Engineer: The target is the bacterial Tle cognate immunity protein 4 C-terminal domain-containing protein.

Target sequence: MKQFKEIDPLTVAAHPNLVATLPDATDAGNTFYFLLINDYIVLADAQYFTNKRTGKSKWLHYQIEFPKHGLRWFLDTLEGKFFKTAAEGGLPKGKFNDEGVVDGERLKLRRAFNADGEGGGGYAFITLDRKEPESVWSKSYTFTDSLLFEHGMIDTMKEIAKKIDLGQL

Starting minibinder: MNKFLAETLKLFEEKMLFSQKTKLRVNEILRDPEKANELLAFLKEHFGEDIEAVRKDPKSDQAFKFMREFRDFVDTL

Structure prediction before any mutation:
Amino acid sequence: MKQFKEIDPLTVAAHPNLVATLPDATDAGNTFYFLLINDYIVLADAQYFTNKRTGKSKWLHYQIEFPKHGLRWFLDTLEGKFFKTAAEGGLPKGKFNDEGVVDGERLKLRRAFNADGEGGGGYAFITLDRKEPESVWSKSYTFTDSLLFEHGMIDTMKEIAKKIDLGQL
Amino acid sequence: MNKFLAETLKLFEEKMLFSQKTKLRVNEILRDPEKANELLAFLKEHFGEDIEAVRKDPKSDQAFKFMREFRDFVDTL
Repeated sequence: MKQFKEIDPLTVAAHPNLVATLPDATDAGNTFYFLLINDYIVLADAQYFTNKRTGKSKWLHYQIEFPKHGLRWFLDTLEGKFFKTAAEGGLPKGKFNDEGVVDGERLKLRRAFNADGEGGGGYAFITLDRKEPESVWSKSYTFTDSLLFEHGMIDTMKEIAKKIDLGQL
Repeated sequence: MNKFLAETLKLFEEKMLFSQKTKLRVNEILRDPEKANELLAFLKEHFGEDIEAVRKDPKSDQAFKFMREFRDFVDTL
């Protein structure tokens, strides 16, 4: 299984493999970075956080890694499985997830009912074969509906996926 | 890792009740044995009513209220 270095939040914006950047309008100071490394997307976030009480600051960052064709799989699964009724060929009533294998890696997309921590929904994208260190679960990113559909994440993913589809990435 | 802690956190993840920030904070906590023990103690205190509400009815007001209490506790560690 391919291994990936963690991004450096101080330098990621100038990374030679950076293919897109999306400022996070849903979380102040946070920015998403899409890198293409060895036919994988590394989707990272980085947030410069300042504690108002202490004045102390630190970088918070996280990343997931998946085959580049996983972006098209993600988009197709949303539109073909989650947005369609069972009669239209979507998920059966009562099912809230779908899995696939993309370039030898297992991926899962799942409806999240508390993605924003306040009862707002979203979707979790899970890399089933990649585990969090010293944890019980797989590496994943939970996207809020607001980020995906109102603040540019889906549009950014579509732009990258189109380039990959055309052989340009 | 303690089996009860691991199974309870897996339950919360399987029911999709973690926000991204809370999940990442839990990951940090699990790397520190003292904080992991405090998290275990918190979950043991809530064994029964709150954790069973998450298992049986994860979209209920009781389950969501508990997940906010869990988030608030995790944020103190």

Analyst: All structures and outcomes here are computed predictions, not measurements.

Engineer: Does changing binder lysine 10 to isoleucine make binding stronger, weaker or no different?

Analyst: No different, by prediction. In helix 1, isoleucine packs against target Val136, which lysine only grazes, but the closer contact brings no clear advantage.

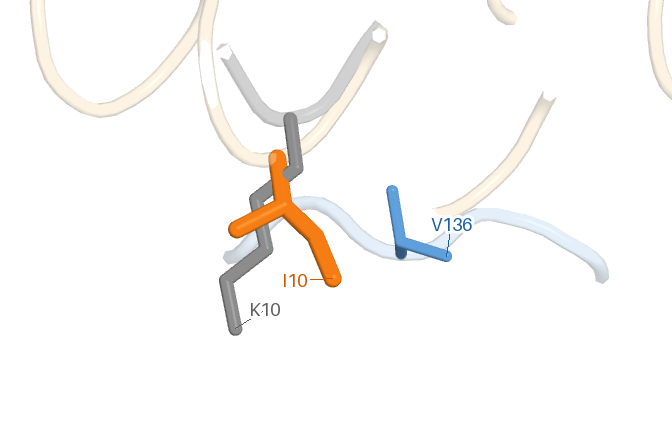
Lysine 10 to isoleucine beside target Val136, with the old side chain gray, the new one orange and target residues blue. Here and below, any dashes link polar atoms that lie close in one sampled model; a bond that most other predictions lack is treated as absent in the text.

Engineer: Does lysine 59 to threonine leave affinity intact?

Analyst: Yes, predicted affinity is intact. Either side chain in this binder loop rests against target Phe113.

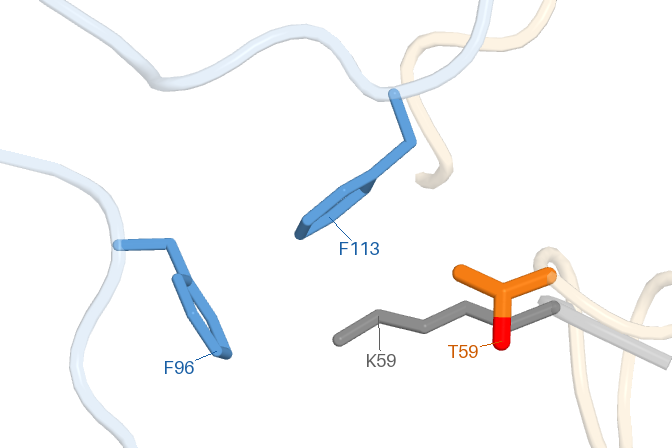
Lysine 59 to threonine, with target Phe96 and Phe113.

Engineer: Is alanine 6 to valine likely to harm binding?

Analyst: No, it is predicted to be neutral. The larger helix 1 side chain reaches target Val136, but binder Met1 loses that contact, perhaps an even trade.

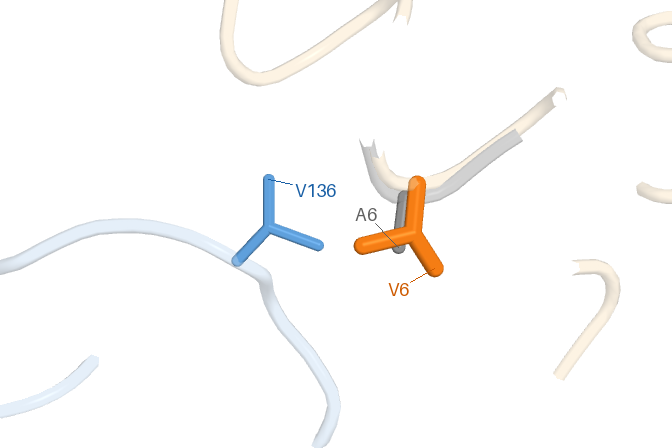
Alanine 6 to valine, with target Val136.

Engineer: How would you sort lysine 10 to methionine: stronger, weaker or unchanged?

Analyst: Predicted binding is unchanged. Like isoleucine, methionine settles against target Val136 without evident benefit. The starting design remains the running best.

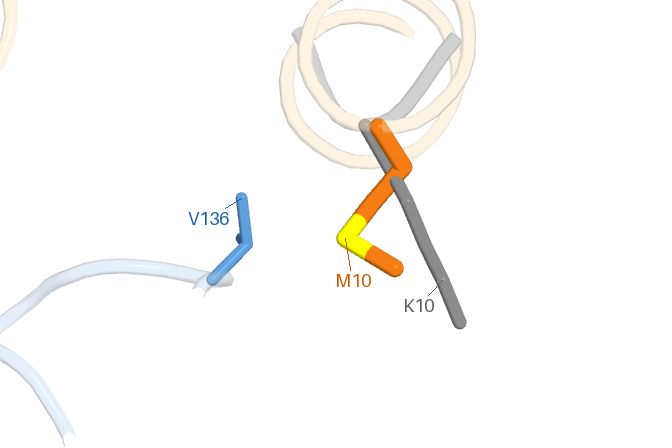
Lysine 10 to methionine, with target Val136.

Engineer: Does affinity stay the same with phenylalanine 18 to leucine?

Analyst: No, predicted affinity increases, and this mutant becomes the running best. Both loop residues lie against target Trp137, but binder Gln20 gains a hydrogen bond to the backbone of target Ser140. The smaller leucine may let its neighbors seat better.

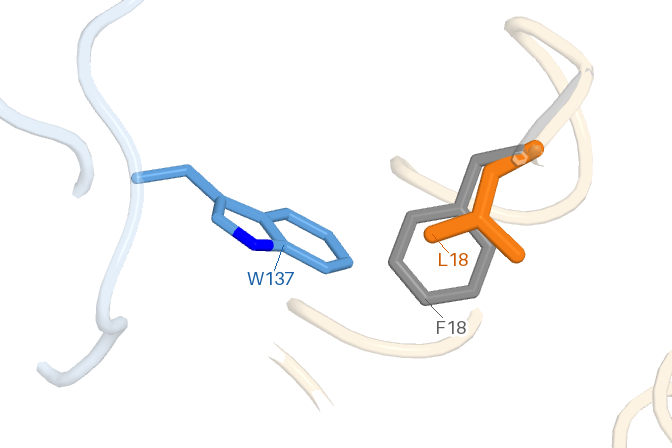
Phenylalanine 18 to leucine, with target Trp137.

Engineer: Is asparagine 27 to serine likely to hurt?

Analyst: Yes, it is predicted to harm binding. In helix 2, asparagine hydrogen-bonds to target Ser135 and packs against target Glu132 and Trp137. Serine seems too short to keep those contacts, and a new salt bridge from binder Arg31 to target Glu134 does not compensate.

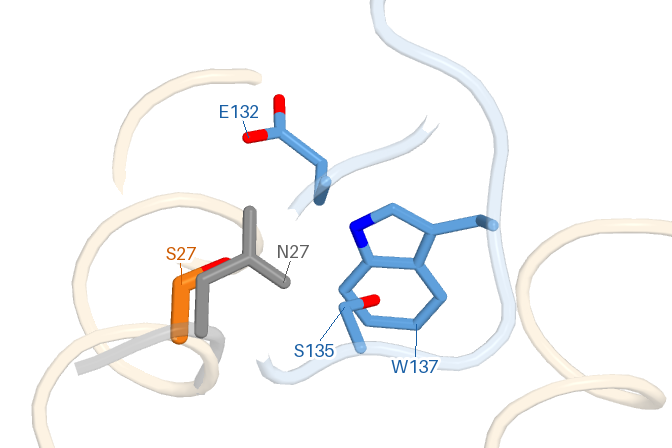
Asparagine 27 to serine, with target Glu132, Ser135 and Trp137.

Engineer: Take glutamine 20 to leucine with arginine 31 to methionine. Stronger, weaker or unchanged?

Analyst: Far weaker by prediction, with no reliable placement of the binder. Both sit in helix 2. Glutamine hydrogen-bonds to the backbone of target Ser140 and Thr142, which leucine's side chain cannot do, while arginine only brushes target Pro133 and Glu134. That suggests losing glutamine matters more, but neither substitution is isolated.

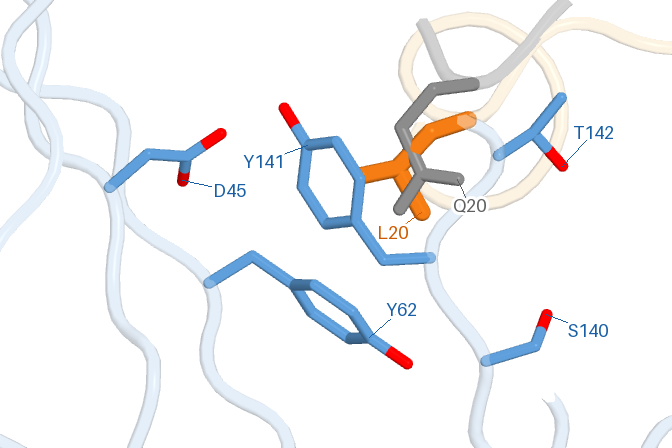
Glutamine 20 to leucine, laid onto the earlier design's pose, with target Ser140, Tyr141 and Thr142.

Engineer: Does leucine 17 to glycine leave affinity as it is?

Analyst: No, predicted affinity rises greatly, giving a new running best. Leucine packs against target Asn114 and bonds to it through its backbone, whereas glycine hardly meets it. However, the backbone of neighboring binder Leu18 gains a hydrogen bond to target Thr142. Glycine may relieve crowding or let the loop adopt a better shape.

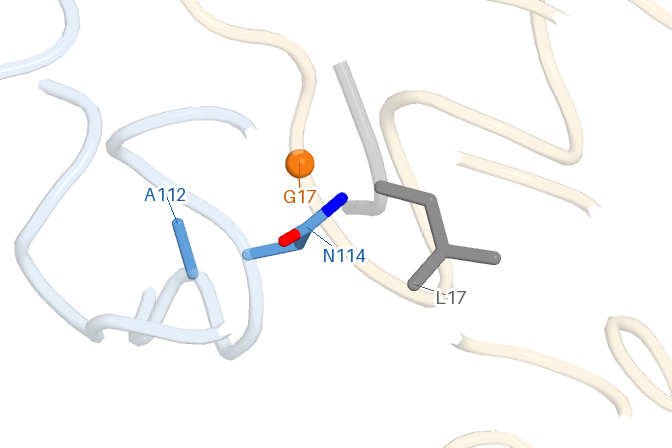
Leucine 17 to glycine, with target Ala112 and Asn114.

Engineer: Is asparagine 27 to histidine likely to be harmful?

Analyst: Yes, modelled binding weakens. Histidine gives up the hydrogen bond to target Ser135 and the packing against target Trp137. Its ring probably cannot present a polar group where the amide does.

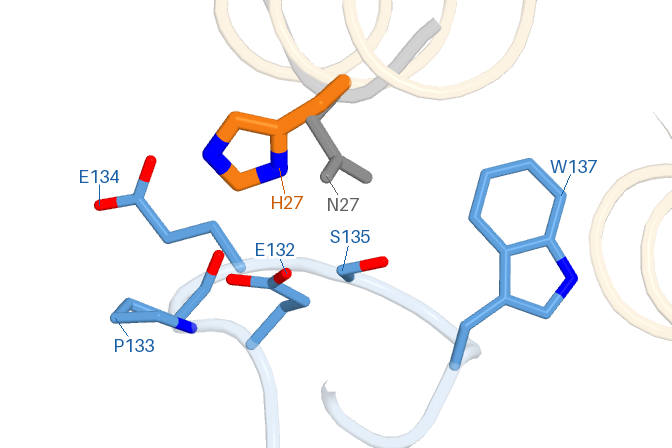
Asparagine 27 to histidine, with target Pro133, Ser135 and Trp137.

Engineer: Where does lysine 10 to isoleucine plus asparagine 27 to glutamine fall: stronger, weaker or unchanged?

Analyst: Unchanged in predicted binding, so neither is kept. Isoleucine maintains lysine's contact with target Val136. Glutamine preserves the bond to target Ser135 and the packing against target Trp137, suggesting that an amide supplies what serine and histidine cannot.

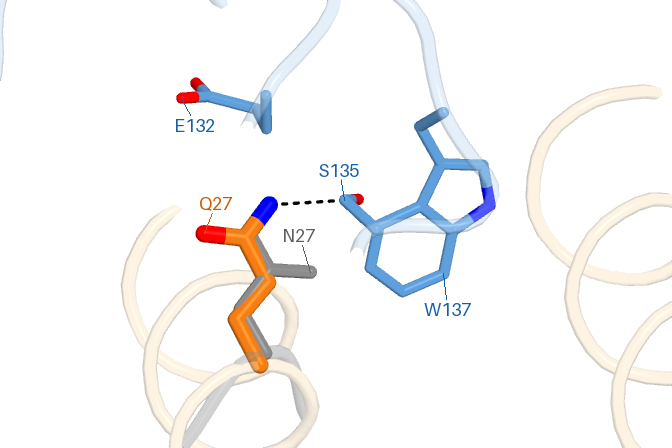
Asparagine 27 to glutamine, with target Glu132, Ser135 and Trp137.

Engineer: Is affinity intact after lysine 23 to serine and aspartate 75 to glutamate?

Analyst: No, predicted affinity drops sharply. The helix 2 lysine lies along target Trp137 and hydrogen-bonds to target Ser140 and Thr142, while serine loses both bonds and scarcely reaches the ring. In helix 4, glutamate loses aspartate's faint contact with target Arg53. Lysine looks the greater loss, though the pair leaves that unproven.

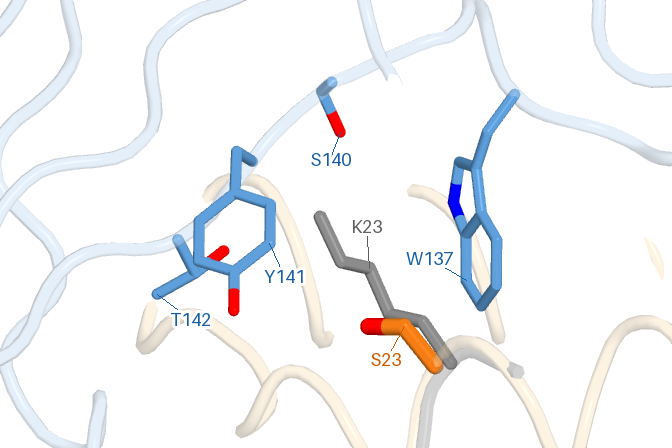
Lysine 23 to serine, with target Trp137, Ser140 and Thr142.

Engineer: Would glycine 17 to lysine be likely to harm binding?

Analyst: Yes, the predicted harm is large. Glycine sits lightly by target Ala112 and Asn114, and with lysine the binder has no dependable pose. Since leucine also fares much worse than glycine, this loop probably has little room or needs glycine's backbone freedom.

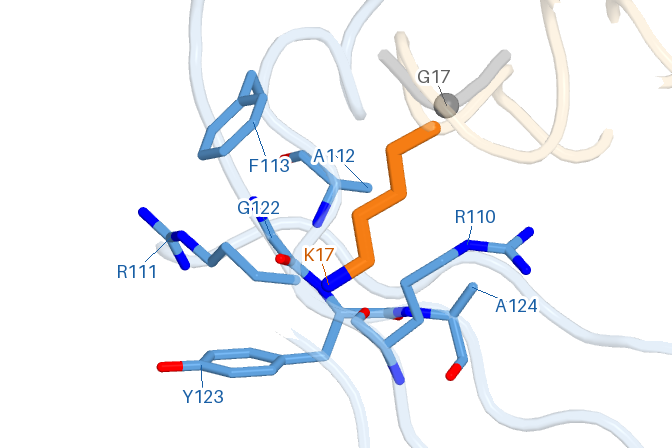
Glycine 17 to lysine, laid onto the earlier design's pose, with target Arg110, Ala112 and Ala124.

Engineer: Sort lysine 10 to isoleucine together with lysine 59 to threonine: stronger, weaker or unchanged?

Analyst: Stronger, as modelled, and the mutant becomes the running best. Isoleucine keeps the contact with target Val136, while threonine eases away from target Phe113. Elsewhere, binder Gln20 gains packing against target Gln47, and binder Lys21 gains a bond to the backbone of target Tyr48 but loses its salt bridge to target Asp27. Each substitution alone is neutral in the starting design, and their own contacts do not explain the gain.

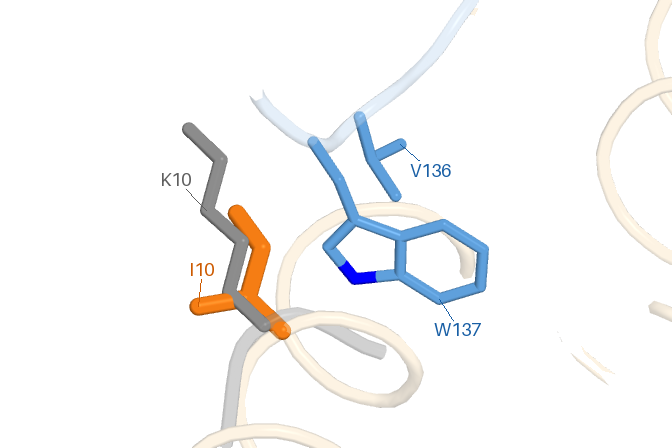
Lysine 10 to isoleucine, with target Val136 and Trp137.

Engineer: Does aspartate 75 to leucine preserve affinity?

Analyst: No, predicted affinity drops. In the running best, this aspartate packs against target Phe49 and Lys52 and shares a backbone hydrogen bond with the latter. Leucine holds no lasting contact, so a small acidic residue may better suit this positively charged loop.

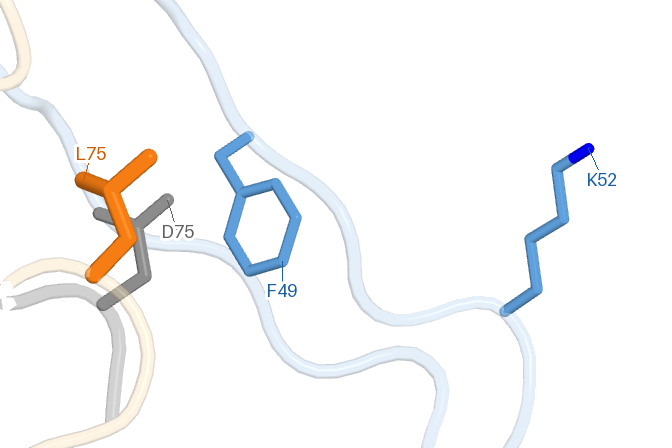
Aspartate 75 to leucine, with target Phe49 and Lys52.

Engineer: Is methionine 1 to proline with arginine 25 to lysine likely to be harmful?

Analyst: Yes, binding is expected to weaken. At the binder's N-terminus, proline retains little of methionine's contact with target Val136. In helix 2, lysine keeps the charge but loses arginine's packing against target Phe49 and Leu60, perhaps for lack of the flat guanidinium group. Either substitution could be responsible.

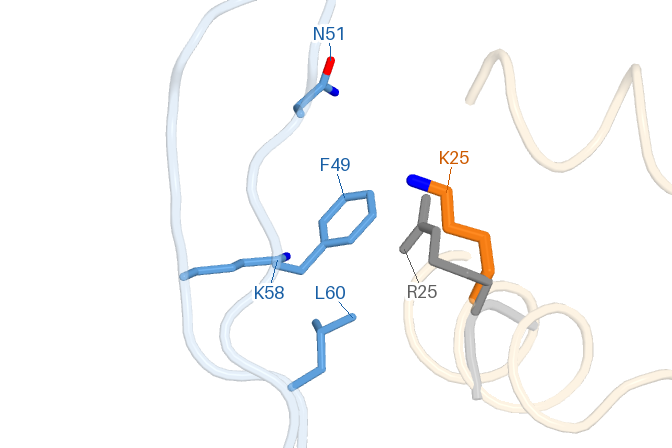
Arginine 25 to lysine, with target Phe49, Lys58 and Leu60.

Engineer: Is the binder stronger, weaker or unchanged with leucine 77 to serine?

Analyst: Weaker, by prediction. The C-terminal leucine hydrogen-bonds through its backbone to target Asn51, while serine makes no persistent contact. Serine has the same backbone, so leucine may help by positioning the chain's end.

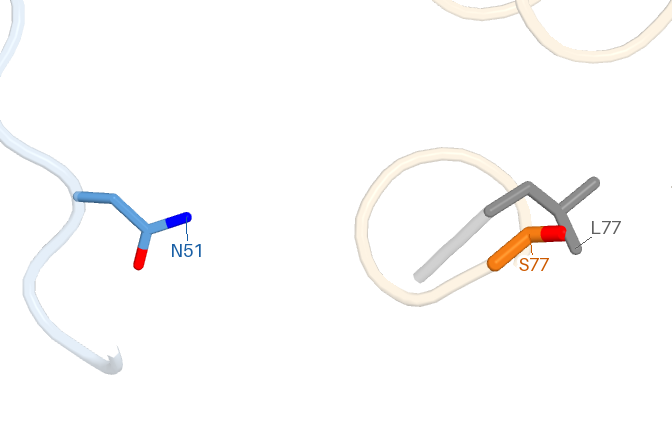
Leucine 77 to serine, with target Asn51.

Engineer: Does glutamate 14 to aspartate leave affinity intact?

Analyst: Yes, predicted affinity holds. In helix 1, aspartate forms a salt bridge with target Arg110, which glutamate only skims. The added contact brings no clear gain, and the substitution is not kept.

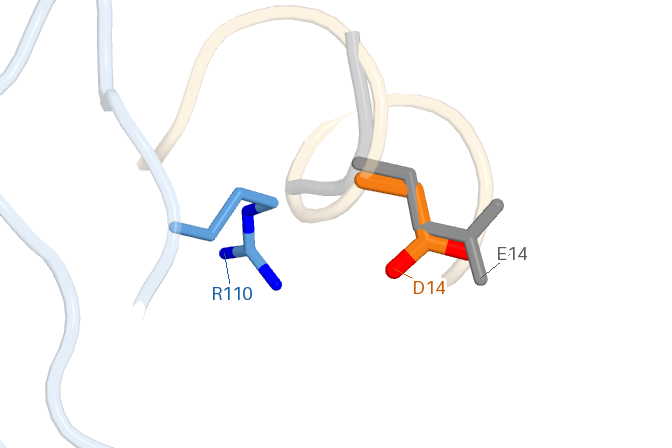
Glutamate 14 to aspartate, with target Arg110.

Engineer: Which design is best overall?

Analyst: The one combining lysine 10 to isoleucine, leucine 17 to glycine, phenylalanine 18 to leucine and lysine 59 to threonine. Its predicted binding is far better than the start's, with a confidently modelled interface.

Final sequence: MNKFLAETLILFEEKMGLSQKTKLRVNEILRDPEKANELLAFLKEHFGEDIEAVRKDPTSDQAFKFMREFRDFVDTL

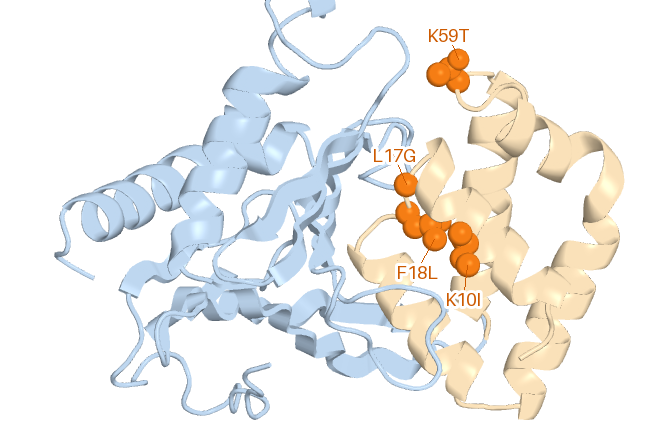
The whole final complex, with the target pale blue, the binder pale orange and side chains that differ from the start as orange spheres.

Engineer: What does this target want from a binder?

Analyst: The predictions favor glycine at binder position 17, followed by leucine against target Trp137. In helix 2, they favor polar side chains with the reach to hydrogen-bond: Gln20 and Lys23 to target Ser140 and Thr142, and an amide at 27 to target Ser135. They also favor keeping binder Met1 by target Val136, Arg25 against target Phe49 and Leu60, and Asp75 and Leu77 by target Lys52 and Asn51. The support for binder positions 1, 20, 23 and 25 comes only from paired substitutions.

They disfavor leucine or lysine at binder position 17, serine or histidine at 27, and substitutions that loosen the C-terminal contacts. Extra hydrophobic packing against target Val136, or another salt bridge to target Arg110, is tolerated but offers no predicted gain alone.